Student: Which surface of the target does this minibinder cover?

Tutor: A patch where helices flank a pair of strands and nearby loops, mixing exposed hydrophobic side chains with charged ones.

Student: The target is a DSBA-like thioredoxin domain-containing protein from Pseudomonadota: MIKAYIDFKSLECFLAIEPIIALAEEFGVSIDWQPFSSRPRALPTQVDDETVTQTHHRVRAESEHRLRHLYASVRGYKIPSDSATKDSTRALIRLNQITGDRTAFVKQAFEACWLENRNLDDASLLDQICMTASAALDPTKNDLEEVQATAEEAGLFDAPTFVIAGQLFMGRAHIPWMRELLQQA

The starting binder has three helices: GAMEEAEAFVKEILDFVEDNDVSFKEYLELRKKLQDKYKESRGNEDLIDEYKYGIEDLDKIYFKKNR

Predicted structure:
């Protein structure tokens, strides 16, 4: 079992989807997809009176931005410069309400968001994706805020985060280590 | 102040893992210390970022040394 905390407005999450699915398939384990509203990742602008630490953080964020886009380019993705999805809350609510396997919905929602630059705040689009993914919904599941708070209390601070055997792995860079843990199970 | 303390704490952990052969259990314990600091820093974006980058760097160092 891999628990995967994801946010559809996160490019880093989108770039992790295929790798984590491939890992799960390699070991015949399921993925428990969970919603997690991520911190905004807007690039900081340079200001005149930056501290050394603020400069470091800005330069690091710029470097990570370039690396994400380089990775996307290597995968043949054309990432939109101005994403249509500003608020992913409606999509996270829908994810939270899916009973059974959420993988098809997750893949299709990320693709609609990042490959087609569609707005996941559009309820009609989410209905269409649920239909295409054959997703069954429990509309009485309205606990997104409680799911978020519980995850934050457990130590999550950003998405994507993967949990294997109670251990937290932030980002796709740790897949080789996650593979080792799955081999030991 | 708080930022200088954060920078020193992160550096101490990263130097320790760089300079020593730490076990997986030790790595998880050090990682948890940084995660606890991250949680305590709620509301202070500069502290949050410092501890977040510390955790990322800890993972990179540990993984690189244990390939």
């Amino acid at each position: 079992m891999i628990k995967a905390y994801i946010d559809f407005k996160s490019l880093e999450c989108f770039l992790a989807i295929e790798p984590i699915i491939a890992l799960a398939e390699e070991f015949g384990v399921s993925i428990d997809w969970q919603p997690f509203s991520s911190r905004p990742r807007a690039l900081p602008t340079q200001v005149d009176d930056e501290t050394v630490t603020q400069t470091h953080h800005r330069v690091r964020a710029e470097s990570e931005h370039r690396l994400r886009h380089l990775y996307a380019s290597v995968r043949g993705y054309k990432i939109p410069s101005d994403s249509a999805t500003k608020d992913s809350t409606r999509a996270l609510i829908r994810l939270n309400q899916i009973t059974g396997d959420r993988t098809a919905f997750v893949k299709q929602a990320f693709e609609a968001c990042w490959l087609e630059n569609r707005n996941l705040d559009d309820a009609s689009l989410l209905d269409q994706i649920c239909m295409t993914a054959s997703a069954a919904l429990d509309p009485t599941k309205n606990d997104l805020e409680e799911v978020q708070a519980t995850a934050e209390e457990a130590g999550l601070f950003d998405a994507p985060t993967f949990v294997i055997a109670g251990q937290l792995f932030m980002g796709r860079a740790h897949i080789p280590w996650m593979r080792e843990l799955l081999q030991q199970a | 102040g708080a930022m200088e303390e954060a920078e020193a704490f992160v550096k101490e952990i990263l130097d320790f893992v760089e300079d020593n052969d730490v076990s997986f259990k030790e790595y998880l314990e050090l990682r948890k210390k940084l995660q606890d600091k991250y949680k305590e820093s709620r509301g202070n974006e500069d502290l949050i970022d410092e501890y977040k980058y510390g955790i990322e760097d800890l993972d990179k160092i540990y993984f690189k040394k244990n390939r």

Tutor: Its second and third helices make most of the contacts. Every structure and change in binding here is computed by a structure prediction model, not measured.

Student: The first round puts D57W and Y62V in the binder's third helix. Keep or toss?

Tutor: Toss; predicted binding worsens. The binder's D57 forms a salt bridge with target R60, and its Y62 rests against target W177. Neither replacement finds a lasting partner, and the binder moves. Either loss could be responsible.

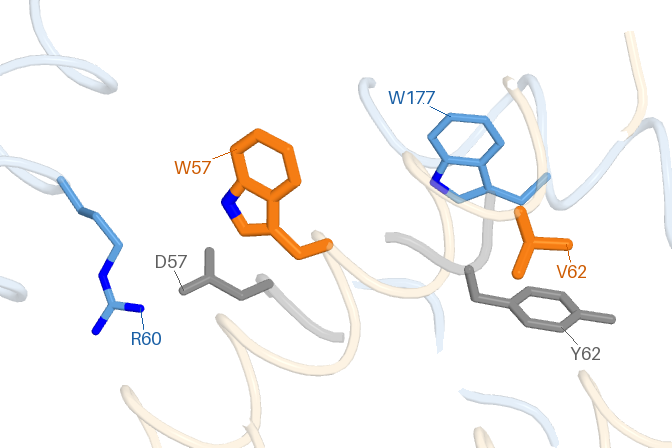
D57W and Y62V near target R60 and W177, with old side chains in gray, new ones in orange and target residues in blue. Dashes in these pictures mark polar contacts in a single prediction; the discussion ignores those that don't recur across predictions.

Student: Tell me plainly whether K52V with E56R helps or harms.

Tutor: Neither, really, in the prediction, so the baseline stays. Valine keeps K52's contact with target F157, dropping both a salt bridge to D158 and an awkward closeness to R41. Position 56 sits between opposite target charges: glutamate pairs with R60, arginine with E64. These trades may cancel.

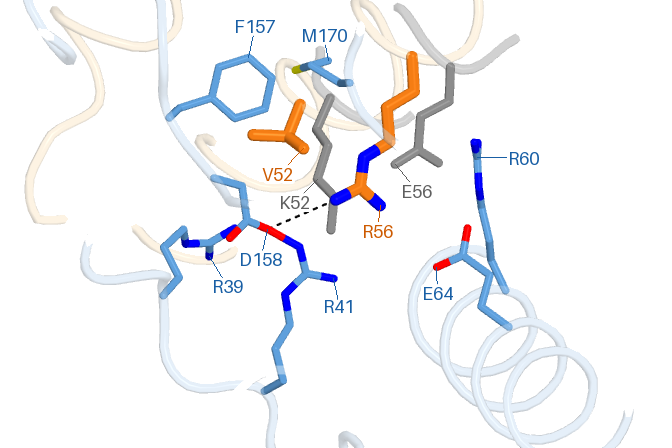
E56R and K52V with target R41, R60, E64, F157 and D158.

Student: Does R31Q with E56R weaken the interaction?

Tutor: Yes, the modelled interaction weakens. R56 again pairs with target E64. In the second helix, R31 hydrogen-bonds to the backbone of target L168, while the shorter glutamine only grazes that strand. Since E56R was tolerated alongside K52V, I suspect R31Q, though it isn't isolated.

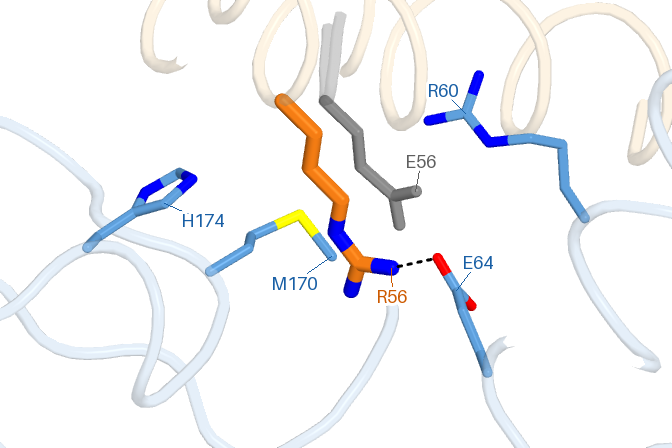
E56R with target R60, E64, M170 and H174.

Student: Tighter or looser after Y27R and R42K?

Tutor: Much tighter, by prediction, and this becomes the baseline. Y27, in the second helix, has no regular partner, but arginine reaches target E180 for a salt bridge. In the following loop, R42 only brushes target E152, whereas lysine lies against F157. The binder also resettles, with its R31 and Q35 gaining hydrogen bonds to target Q167 and the G166 backbone. The gain may come from that whole arrangement.

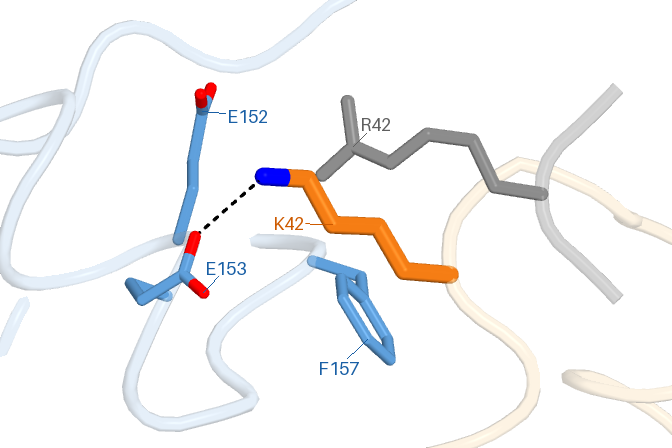
R42K with target E152, E153 and F157.

Student: Do R27N and K39P make the association less stable?

Tutor: Yes, far less stable in the model, which cannot place the binder with any certainty. Asparagine lacks the charge and reach of R27 for target E180. The binder's K39 lies against target A154 and G155, and proline there could disrupt the second helix. Both explanations are inferences.

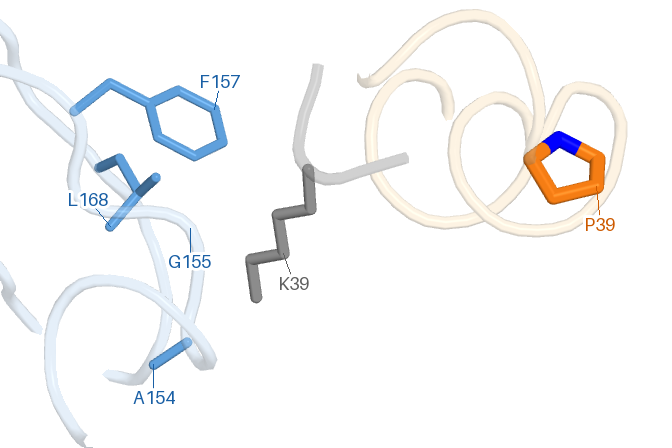
K39P, laid onto the earlier design's pose, with target A154, G155, F157 and L168.

Student: Y38L and E50S: keep or toss?

Tutor: Toss; predicted binding is much worse. The ring of Y38, on the second helix, spans target F157, L168 and M170, while leucine reaches only F157. Serine preserves E50's hydrogen bond to target H57. That points toward lost hydrophobic coverage, although the binder's R27 bridge also disappears.

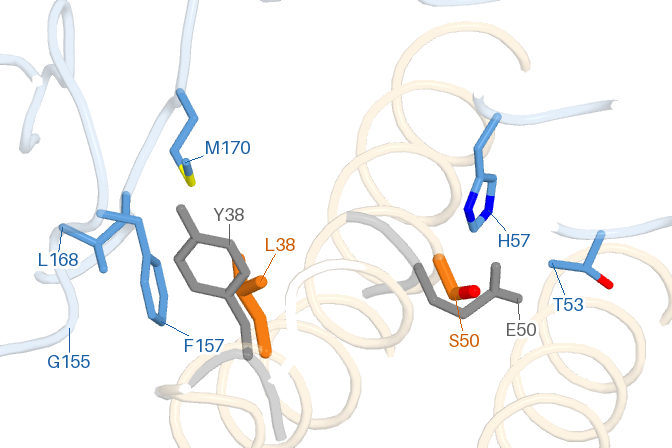
Y38L and E50S with target H57, F157, L168 and M170.

Student: Do E50H and D59F, both in the third helix, help or harm?

Tutor: They harm predicted binding badly. Histidine keeps the hydrogen bond to target H57 and leans against it, and phenylalanine adds target P176 to D59's contact with W177. But the binder's R31 and Q35 lose their bonds to Q167 and G166. Perhaps added bulk on one helix unseats its neighbour.

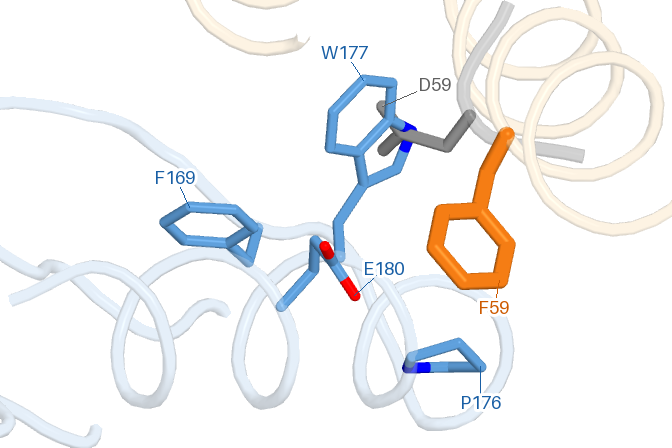
D59F with target F169, P176, W177 and E180.

Student: Is the interaction weaker with I48V and E56K?

Tutor: Yes, much weaker in the model. Shortening I48, in the third helix, removes its contact with target F157. Lysine at 56 pairs with target E64 but gives up R60 and H174. The binder shifts, breaking its R27 bridge and pulling its F24 off target L181 and Q184. Charge reversal at 56 was tolerated once, so the smaller side chain at 48 may matter.

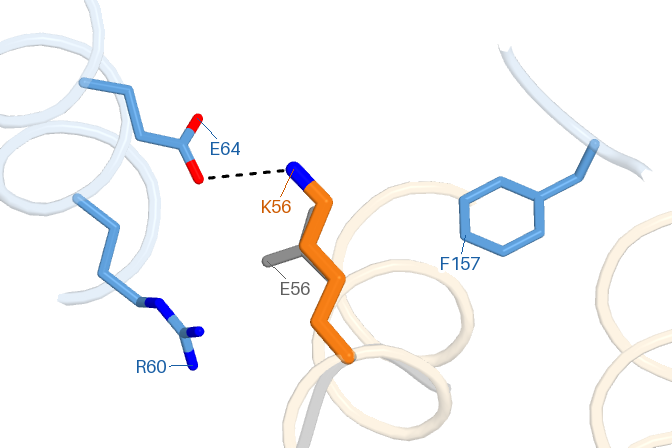
E56K with target R60, E64 and F157, the old binder laid onto the new pose.

Student: Tighter or looser with K52L and E56D?

Tutor: Much looser, as computed. In this baseline, K52 bridges to target E64 and touches M170; leucine meets F157 instead. Aspartate keeps the bridge to target R60 and loses H174. It also remains near E64, now without the lysine that may have offset their repulsion. The binder moves, losing R27 and Q35 contacts.

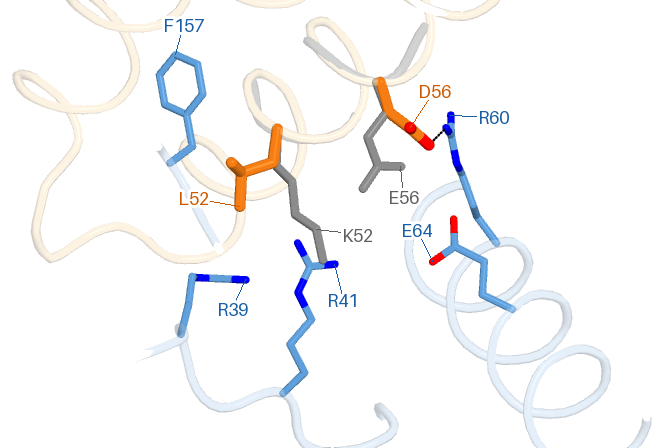
E56D and K52L with target R60, E64 and F157, the old binder laid onto the new pose.

Student: Do M3F and E50L destabilize the association?

Tutor: No, predicted stability is about the same, and neither is carried forward. Phenylalanine, in the first helix, settles against target T53, which methionine only skims. Leucine replaces E50's hydrogen bond to target H57 with nonpolar contact. The binder's R27 bridge goes too, so it seems dispensable here, perhaps offset by new packing against target W177.

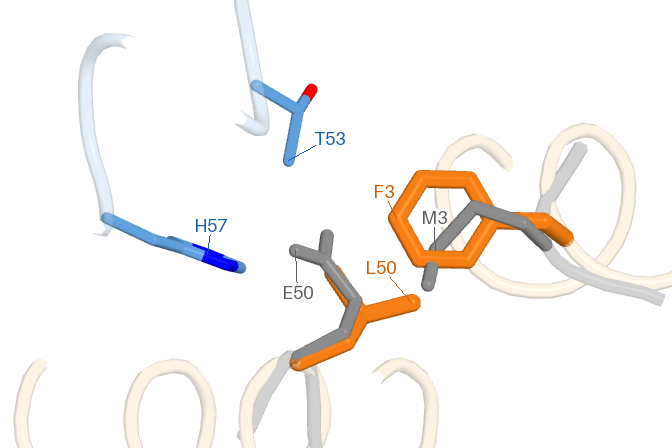
E50L and M3F with target T53 and H57.

Student: Keep or toss Q35Y with K42I?

Tutor: Toss; modelled binding worsens. The amide of Q35 hydrogen-bonds to the backbone of target G166 and L168. Tyrosine bonds instead to the backbone of E152 and L156, with the binder repositioned, while isoleucine gives up K42's contact with target F157. The new bonds apparently don't make up for those losses.

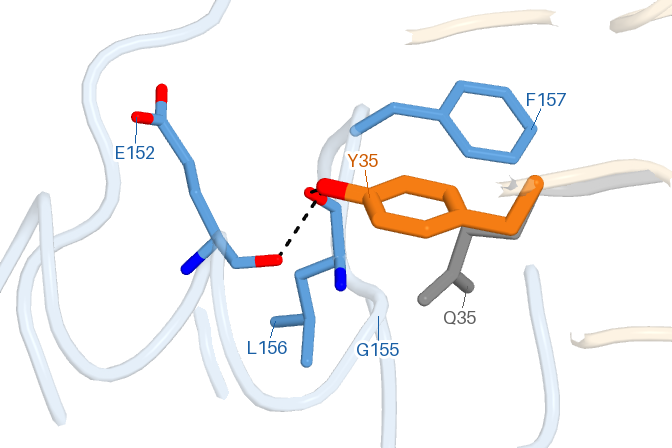
Q35Y with target E152, G155, L156 and F157, the old binder laid onto the new pose.

Student: Plainly, do E50R and K52R help or harm?

Tutor: Neither, by prediction, so the baseline holds. R52 preserves lysine's contacts with target E64 and M170, though it comes near the positive R41. R50 hardly reaches target H57, which suggests that E50's hydrogen bond contributes little.

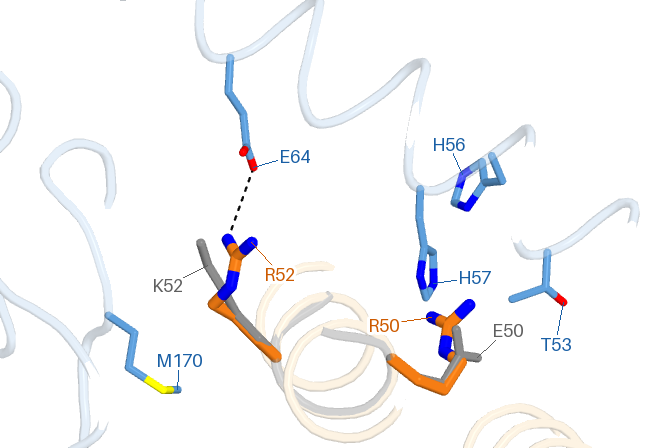
K52R and E50R with target H57, E64 and M170.

Student: Do R31L and K42Q weaken the interaction?

Tutor: Yes, the predicted weakening is large. Leucine touches target M170 but cannot supply R31's hydrogen bonds to Q167 and the L168 backbone. Glutamine at 42 leaves target F157, and the binder slides. Both replacements of R31 come with losses, consistent with a need for its long polar side chain, though each has a companion edit.

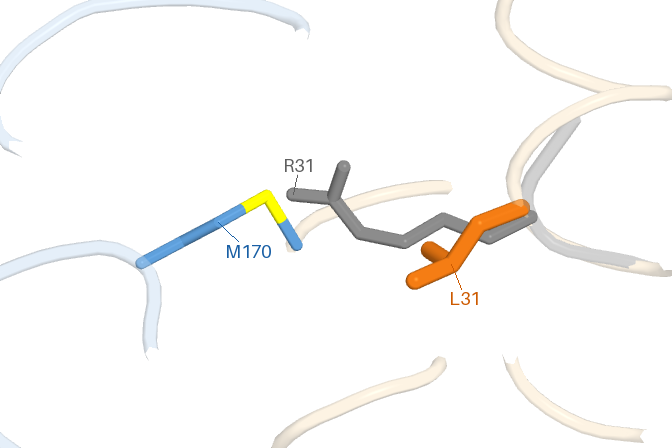
R31L with target M170, the old binder laid onto the new pose.

Student: Tighter or looser after K39A and I48F?

Tutor: Looser, in the model. Alanine retains only a faint touch where the binder's K39 lies along target A154 and G155. Phenylalanine at 48 still meets target F157, as isoleucine does. The lost lysine contact or a poorer fit of the ring could explain it.

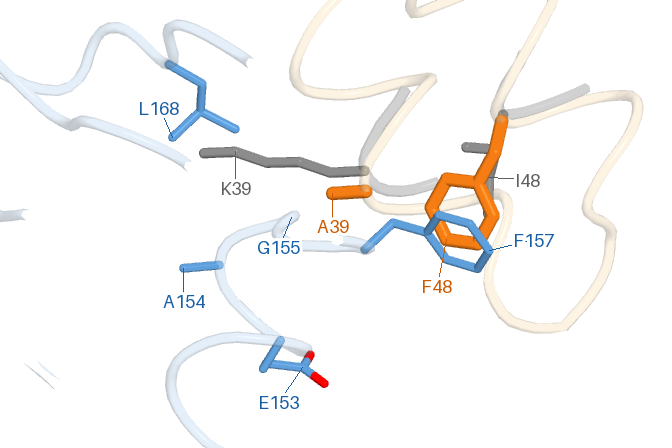
K39A and I48F with target A154, G155 and F157.

Student: Is the association less stable with K25E and E40K?

Tutor: No, it is predicted to be more stable, and both edits enter the baseline. These second-helix positions make no persistent contact with the target before or after, so the contacts don't explain the gain.

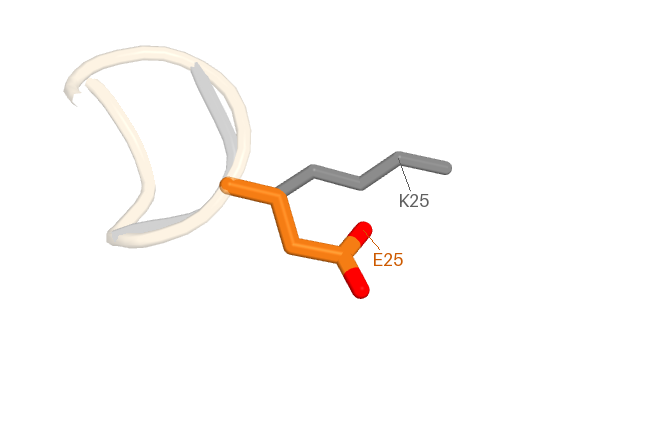
K25E, with no target residue close enough to be drawn.

Student: K32M and E56S: keep or toss?

Tutor: Keep; predicted binding improves, giving a new baseline. Methionine, on the second helix, nestles against target Q167, which K32 only brushes. Serine surrenders E56's bridge to target R60 and most of its H174 contact, but removes a negative charge beside E64. Better packing, less repulsion or both may be at work.

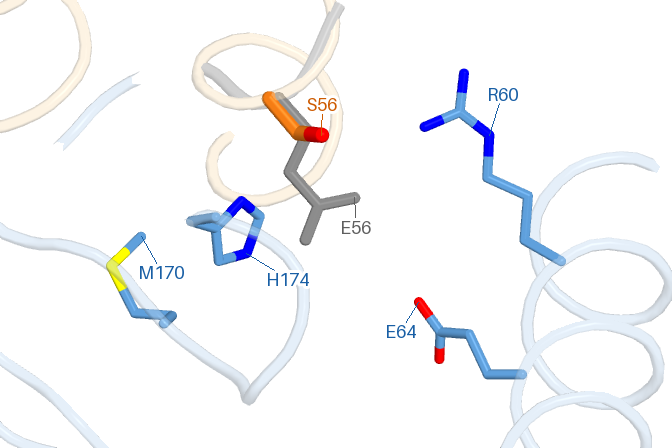
E56S with target R60, E64, M170 and H174.

Student: Do Y53K and D57L help or harm?

Tutor: They harm computed binding, so the baseline stands. The binder's Y53 lies against target H57 and R60 and hydrogen-bonds to E64, while its D57 bridges to R60. Neither replacement holds a contact, and the binder's E45 loses target R41. The third helix probably loses its grip on this target helix.

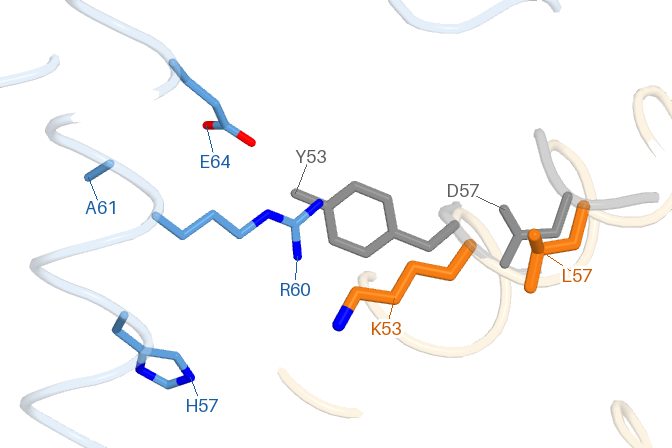
Y53K and D57L with target H57, R60, A61 and E64.

Student: Which design comes out best overall?

Tutor: The one carrying K25E, Y27R, K32M, E40K, R42K and E56S, with a confidently modelled interface and predicted binding far better than the start: GAMEEAEAFVKEILDFVEDNDVSFEERLELRMKLQDKYKKSKGNEDLIDEYKYGISDLDKIYFKKNR

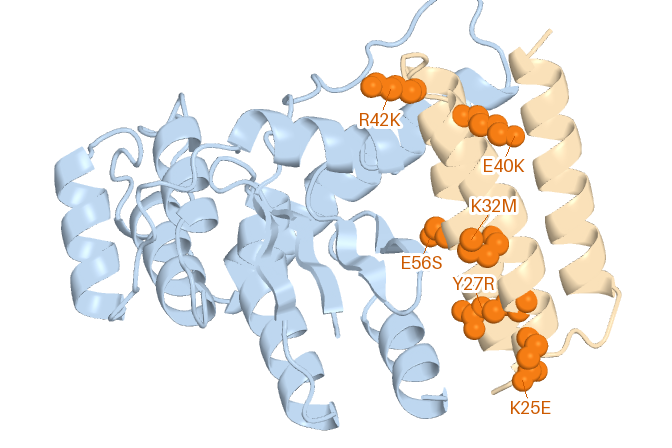
The final complex, with the target in pale blue, the binder in pale orange and side chains that differ from the start as orange spheres.

Student: So what does this target want from a binder?

Tutor: The predictions favor long hydrogen-bonding side chains, the binder's R31 and Q35, along target G166 to L168, with M32 against Q167. They favor covering target F157 with Y38, K42 and I48, and keeping K39 beside G155. At the target's last helix, the binder's F24 supplies hydrophobic contact and R27 complements E180. The binder's Y53 and D57 suit target R60 and its neighbours.

Binder position 50 can be tolerant, and a small neutral residue at 56 fits between the target's opposite charges. The predictions argue against proline in the second helix, smaller side chains over F157, stripping the partners of R60, and bulk that adds local contact while the strand's hydrogen bonds are lost. Because the edits come in pairs, each single-position preference remains an inference.